# Minibinder edits against a bacterial MaoC-like protein

The target is a bacterial MaoC-like domain-containing protein, and the sequence used here may cover just one domain of it. The binding site combines helical residues Leu15 and Glu16, a loop from Phe18 to Val20, and strand residues Gly21 to Arg23, Val115 to Ser117, Ile119, Pro121, Asp133 and Glu148.

Target sequence: MPEAKRFIGPSARFLEDFTVGERLVTQGRTVTQADGLFWAMYSGDMNPMHVDYDFAAKHGLFGGAFPPGLASIGIASGLMERLGLSAGTGLAIIEQTIRYKTPVLFGDTIRLELVVSEIRPHAVKPQGKVTFDYQIIKGDDEVAIEGEWRWLFASRAVTEGDG

Starting binder sequence: GDDDDDDDDDGEDSEEERAARLWAASQEIAGAVVKQLKKKKKKGEKPTDEEIEKMAQKHIDEYFKNDKKVTKEEKAYVFKYLIKVANLYLSN

Predicted structure:
């Protein structure tokens, strides 16, 4: 029986398809109270700042309950995936940094902006690292979260008998 | 030091091998250029076009300083790529 073809999405990129300096922008997505509750139930993060609206209103820095920061990171990763760039060609996220600048609150609409800051081909394997400088932006231009994402991508190079 | 063991006897690369090495070199040099531009941006500095060209040429020269086989045409290709990279990185 012939083997099934490997899935490669219609917008997927191999390592060689990226250009250093390139900017990528996602659609927006509004963060809702349902997102916050889902994250709490999924992750077990039941901190009263996220799930006890009376407590958060009285004692929180932002006048009410707010989604956990990691929920916003998860939503942003989904926004990146909607670009389709890693579907079938992304192998792993191998490193990320996260700096929280301003809060993402319920009702905020966020988007992800990325700049390709580094591409490092593997010396012998058909793969390489792509580093994205990313920003999660709310509203018109307020940077809420930023950092670097380092991904491993497949390369088109076919390697046989690598030394 | 030099790391070109499989080239010394015959001195001839396949076109595919040479293109792959040039592409990989371009990415490594581009990453170094962006790293330097990122540092300048954090300091609030805006490089001029002339400074960008000088930066690109310096990184090319350092990367290839001991490379006996790289051509002027290949260096010019890398230079052009680095200017594209810098302009993409700096555009906002």
């Amino acid at each position: 029986m012939p083997e099934a073809k490997r899935f490669i999405g219609p917008s997927a990129r191999f390592l060689e398809d990226f250009t250093v300096g390139e900017r990528l922008v996602t659609q927006g997505r509004t963060v809702t109270q349902a997102d916050g509750l889902f994250w709490a139930m999924y992750s077990g993060d039941m901190n009263p700042m996220h799930v006890d609206y009376d407590f958060a209103a009285k004692h929180g820095l932002f006048g009410g309950a707010f989604p956990p920061g990691l929920a916003s990171i998860g939503i942003a990763s989904g926004l990146m995936e909607r670009l389709g760039l890693s579907a079938g060609t992304g192998l792993a996220i191998i490193e990320q940094t996260i700096r929280y600048k301003t809060p993402v609150l319920f009702g905020d609409t966020i988007r992800l902006e990325l700049v390709v800051s580094e591409i490092r081909p593997h010396a012998v394997k058909p793969q390489g690292k792509v580093t994205f400088d990313y920003q999660i932006i709310k509203g018109d231009d307020e940077v809420a979260i930023e950092g670097e994402w380092r991904w491993l991508f497949a390369s088109r190079a076919v390697t046989e008998g690598d030394g | 030091g030099d790391d070109d063991d499989d080239d010394d006897d015959d001195g001839e690369d396949s076109e595919e091998e040479r293109a792959a090495r040039l592409w990989a070199a371009s990415q490594e040099i581009a990453g170094a250029v962006v790293k330097q531009l990122k540092k300048k941006k954090k300091k609030g500095e805006k490089p001029t076009d002339e400074e960008i060209e000088k930066m690109a040429q310096k990184h090319i020269d350092e990367y290839f300083k001991n490379d006996k086989k790289v051509t002027k045409e290949e260096k010019a290709y890398v230079f052009k790529y680095l200017i594209k990279v810098a302009n993409l990185y700096l555009s906002n």

The binder is a 92-residue minibinder that meets the target mainly through helices 1 and 3. All structures here are predictions, and the binding outcomes are computed from them rather than measured. Each trial edits the baseline, meaning the best design so far, and is compared with it.

## Trial 1: V34D

With V34D, the design is expected to be a much weaker binder. Val34, in the binder's helix 1, rests against target Val20 and Ser117. With aspartate there, the model cannot place the binder reliably, so no new contacts can be described. A likely reason is that a carboxylate pays heavily for giving up water beside a nonpolar side chain such as target Val20. The edit is dropped.

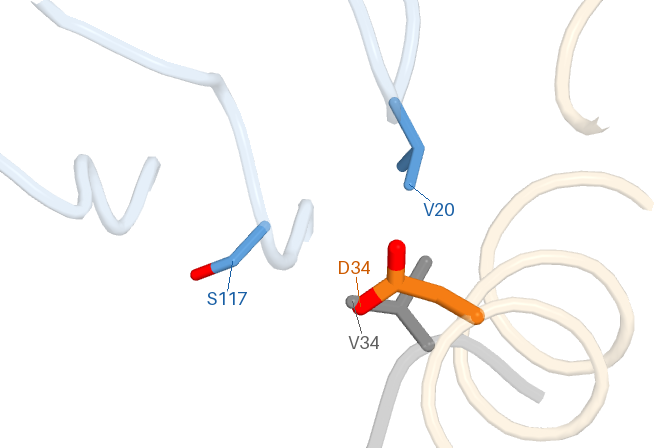
V34D beside target Val20 and Ser117, with the old side chain in gray, the new one in orange and target residues in blue. In every panel, a dashed line is a polar contact in that particular model; the text goes by what most predictions agree on, which may be fewer bonds.

## Trial 2: Y89W

Y89W is predicted to be harmless but brings no gain. Tyr89, in binder helix 3, lies against target Val115, whereas tryptophan leans on target Gly21. Binder Asn92 picks up a hydrogen bond to the Gly21 backbone and packs against target Arg23, while binder Lys38 loses its salt bridge to target Glu148. These gains and losses appear to cancel, and the baseline keeps tyrosine.

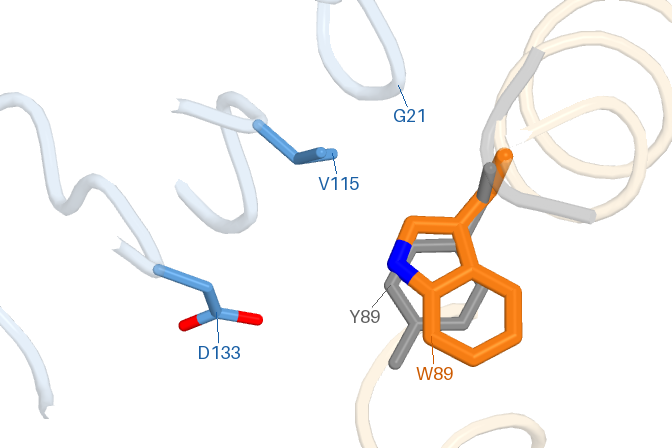
Y89W with target Gly21, Val115 and Asp133.

## Trial 3: W23R

The W23R design is far less likely to bind, by the model. The binder's Trp23, in helix 1, spreads its ring over target Leu15, Glu16 and Pro121. Arginine leaves the model without a dependable arrangement of the complex. Although it could in principle pair with Glu16, its flexible, charged side chain is probably a poor substitute for a broad ring against leucine and proline. Tryptophan stays.

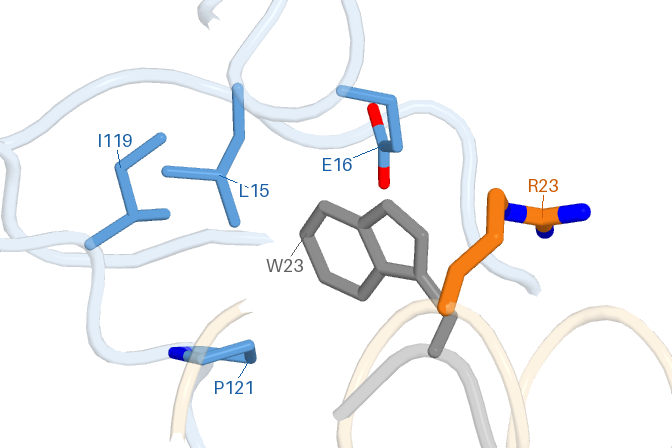
W23R with target Leu15, Glu16, Ile119 and Pro121.

## Trial 4: V85S

V85S is predicted to bind much better. Val85, in binder helix 3, only packs against target Val20. Serine keeps that contact and adds a hydrogen bond to the Val20 backbone. Elsewhere, binder Lys84 settles against target Thr19, and binder Tyr89 forms a backbone-to-backbone hydrogen bond with target Gly21, although binder Val34 loses touch with target Ser117.

Loops and strand edges often expose backbone groups that need a polar partner. The small serine plausibly supplies one and lets helix 3 sit more snugly along this stretch. V85S joins the baseline.

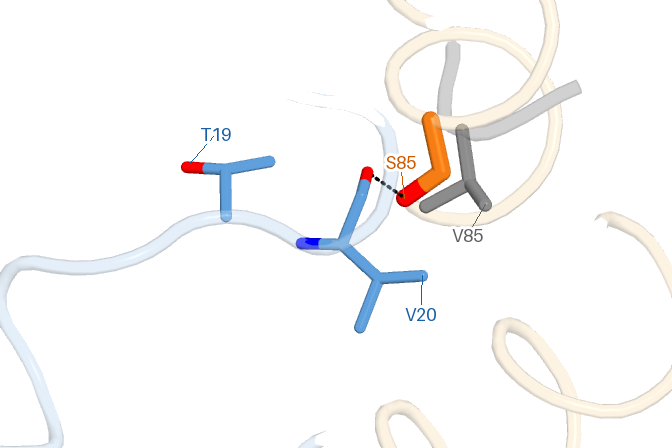
V85S with target Thr19 and Val20.

## Trial 5: Y89F

Predicted binding is essentially unchanged by Y89F. Like tyrosine, phenylalanine at binder position 89 packs against target Val115 and makes the backbone hydrogen bond with target Gly21. The two side chains differ only by a hydroxyl, which therefore seems to contribute little. The baseline remains the V85S design.

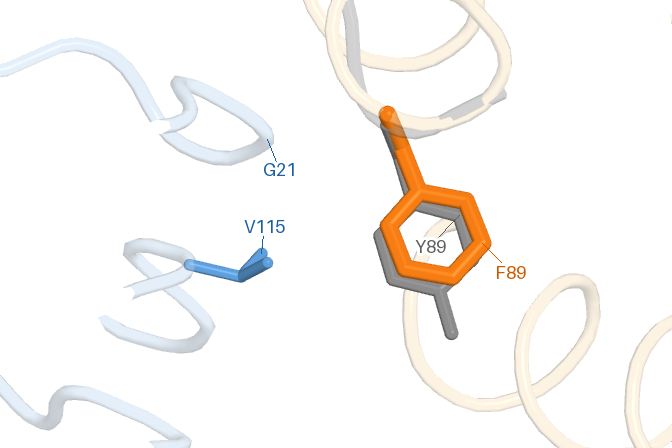
Y89F with target Gly21 and Val115.

## Trial 6: K38Y

K38Y is predicted to be harmful. Lys38, in binder helix 1, forms salt bridges with target Asp133 and Glu148, while tyrosine finds no lasting contact with the target. A long, positively charged side chain suits this acidic patch, and a neutral ring presumably cannot replace the attraction. Lysine is retained.

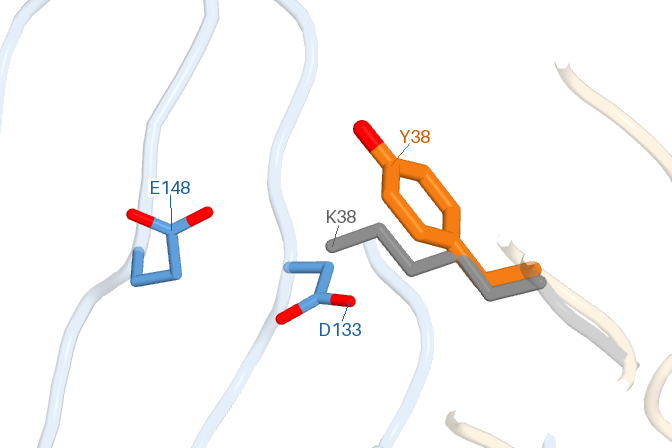
K38Y with target Asp133 and Glu148.

## Trial 7: V34Y

V34Y is expected to make a stronger binder. In the baseline, binder Val34 touches only target Val20. Tyrosine keeps that contact, extends across target Val115, Ser117 and Asp133, and hydrogen-bonds to Asp133. In exchange, binder Lys84 and Ser85 stop packing against target Thr19 and Val20, respectively, though the Ser85 hydrogen bond survives.

The ring seems to fill space that valine leaves open, with its hydroxyl reaching a polar partner at the far end. Unlike the aspartate of trial 1, it offers this polar group without bringing a charge next to Val20. The baseline now carries V34Y+V85S.

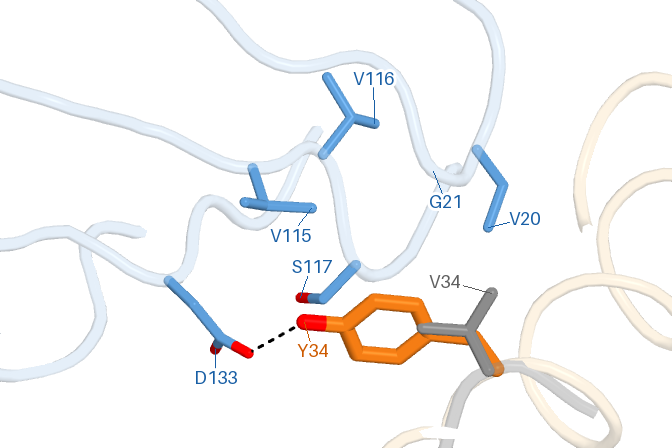
V34Y with target Val20, Gly21, Val115, Val116, Ser117 and Asp133.

## Trial 8: Y34W

Y34W is predicted to bind worse. Tryptophan at binder position 34 still covers target Val115, Ser117 and Asp133, but it gives up tyrosine's packing on target Val20 and its hydrogen bond to Asp133. This suggests that the shape of the ring and the placement of its donor matter more than sheer bulk. The trial does not separate the two losses, and Tyr34 stays.

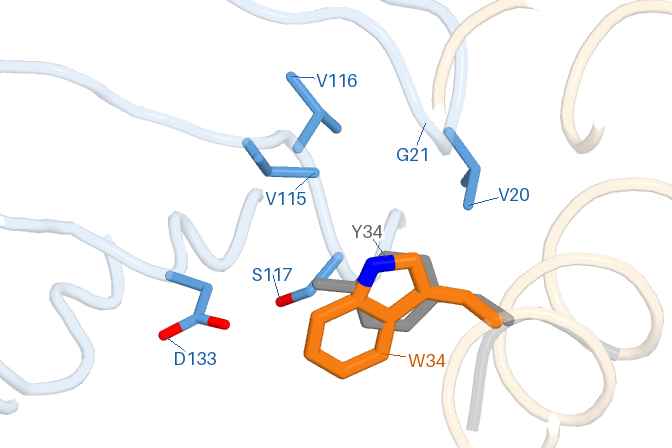
Y34W with target Val20, Gly21, Val115, Val116, Ser117 and Asp133.

## Trial 9: Y89F

Tried on the baseline that includes Tyr34, Y89F is again predicted to be harmless. Either ring at binder position 89 lies against target Gly21 and Val115, and the backbone hydrogen bond to Gly21 persists. The hydroxyl looks dispensable in this setting too, but removing it offers no advantage, so the edit is not carried forward.

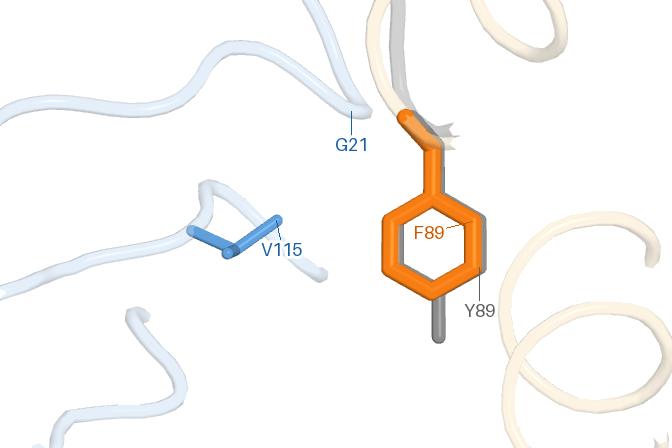
Y89F with target Gly21 and Val115.

## Trial 10: W23Y

The W23Y design is about as likely to bind as the baseline, by the model. Binder Trp23 now contacts target Leu15, Glu16, Ile119 and Pro121. The smaller tyrosine keeps Glu16 and Pro121 but not Leu15 or Ile119, and binder Gln27 gains a contact with Pro121. Set beside the arginine result, this suggests that an aromatic face matters here more than tryptophan's full coverage. The baseline keeps Trp23.

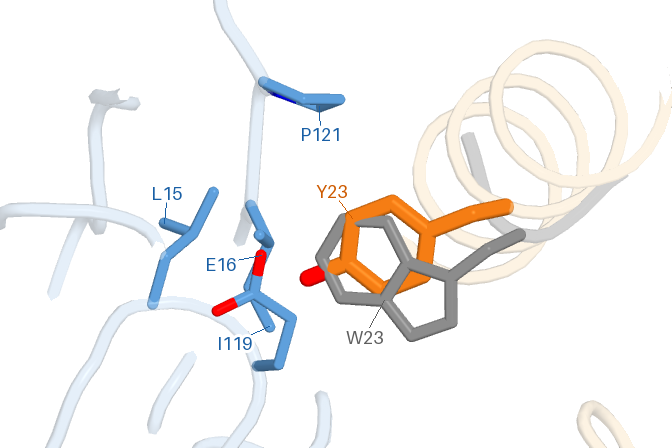
W23Y with target Leu15, Glu16, Ile119 and Pro121.

## Trial 11: Y89P

Y89P is predicted to be very harmful. Proline at binder position 89 still touches target Gly21, as binder Leu88 now does, but the backbone hydrogen bond to Gly21 and the packing on target Val115 disappear. Proline has no amide hydrogen and tends to distort helices, so it probably upsets the end of helix 3 as well as removing the aromatic ring shared by the tolerated variants. The edit is discarded.

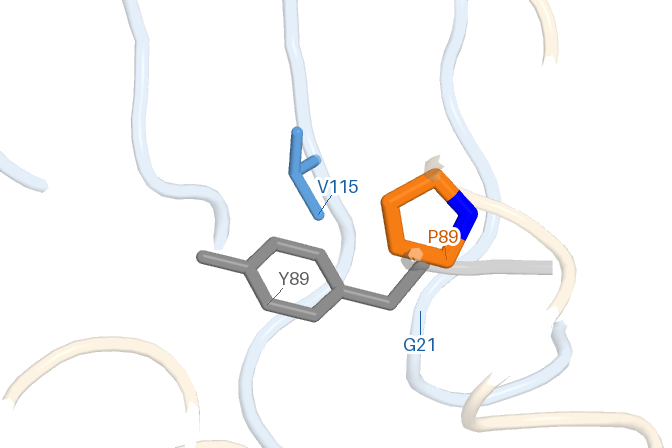
Y89P with target Gly21 and Val115.

## Trial 12: N92Y

With N92Y, the design is expected to be neither a stronger nor a weaker binder. Asn92 is the binder's last residue, in the loop after helix 3, and rests against target Arg23. Tyrosine does the same. An aromatic ring can stack favorably on arginine, but no benefit appears, perhaps because a chain end is too mobile to hold it in place. Asparagine remains.

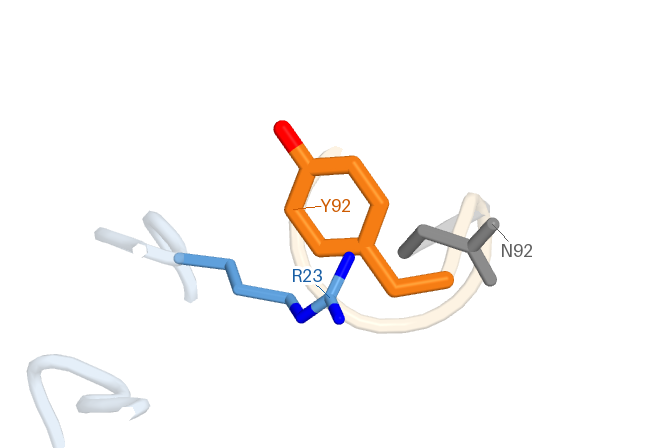
N92Y with target Arg23.

## Trial 13: L88P

L88P is predicted to bind far worse. In the baseline, Leu88 of binder helix 3 packs against target Thr19 and Glu22, whereas proline holds no consistent contact. The neighboring Tyr89 also loses its backbone hydrogen bond to target Gly21 and its packing on Gly21 and Val115. Binder Lys38 regains the salt bridge to target Glu148, which does not make up the difference.

Because the losses spread beyond the edited residue, a distorted helix is a plausible cause, in addition to the missing leucine side chain. Leu88 stays.

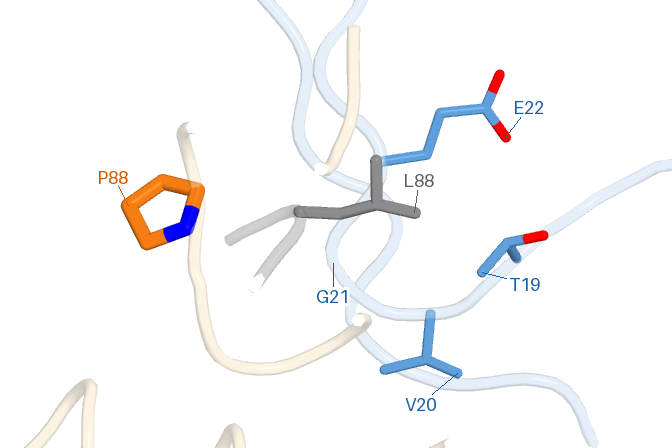
L88P with target Thr19, Val20, Gly21 and Glu22.

## Trial 14: K58D

K58D is predicted to be harmless. Position 58 lies in binder helix 2, where neither lysine nor aspartate keeps any contact with the target. Even a charge reversal seems to matter little this far from the site, and the baseline is unchanged.

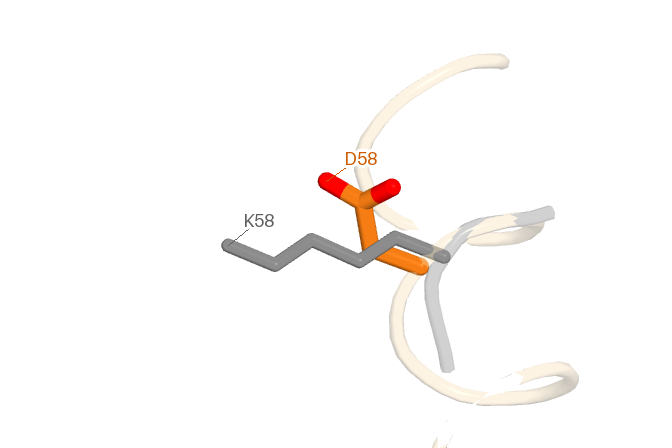
K58D, with no target residue close enough to be drawn.

## Trial 15: Q36H

Q36H leaves the design about equally likely to bind, by the model. Position 36 is in binder helix 1, between the contact residues Tyr34 and Lys38, yet neither glutamine nor histidine engages the target. A helix turns about 100 degrees per residue, so this side chain probably points away from the interface. The edit is not kept.

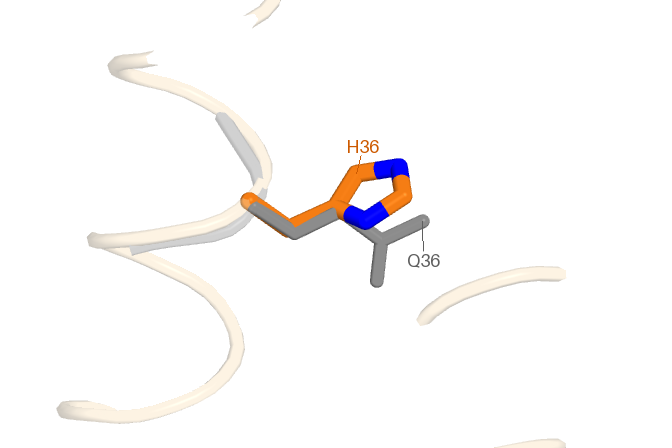
Q36H, with no target residue close enough to be drawn.

## The resulting design

The best design overall carries V34Y+V85S. It is expected to be a much stronger binder than the starting design, and the model is confident about its interface.

Final binder sequence: GDDDDDDDDDGEDSEEERAARLWAASQEIAGAVYKQLKKKKKKGEKPTDEEIEKMAQKHIDEYFKNDKKVTKEEKAYVFKYLIKSANLYLSN

Some of its contacts come from binder residues that no trial edits. Ala24, Gln27 and Ala30 rest on target Pro121, Ile119 and Val20, respectively. Tyr81 packs against target Thr19 and hydrogen-bonds to the Val20 backbone.

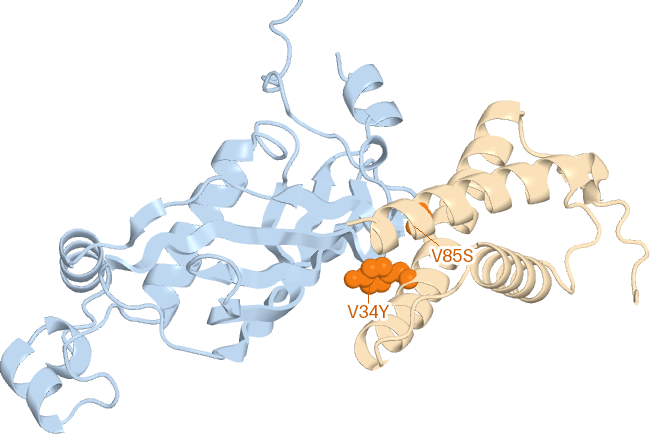
The whole final complex, with the target in pale blue, the binder in pale orange and the side chains that differ from the start as orange spheres.

## What this target wants from a binder

The predictions favor a binder that combines packing with well-placed hydrogen bonds around target Val20 and Gly21. On helix 1, they favor tryptophan or tyrosine at position 23 against target Glu16 and Pro121, and tyrosine at 34 to span target Val20 and Asp133. Lysine at 38 supplies a positive charge for Asp133, and its link to target Glu148 appears less essential.

On helix 3, they favor a small hydrogen-bonding serine at 85 facing the target's Val20 backbone, leucine at 88, and an aromatic residue at 89, with a backbone able to pair with target Gly21. Binder positions 36, 58 and 92 tolerate the substitutions tried but gain nothing from them.

The predictions argue most strongly against arginine at binder position 23, aspartate at 34 and proline at 88 or 89. They also disfavor replacing Tyr34 with the bulkier tryptophan, or trading the charge of Lys38 for a neutral ring.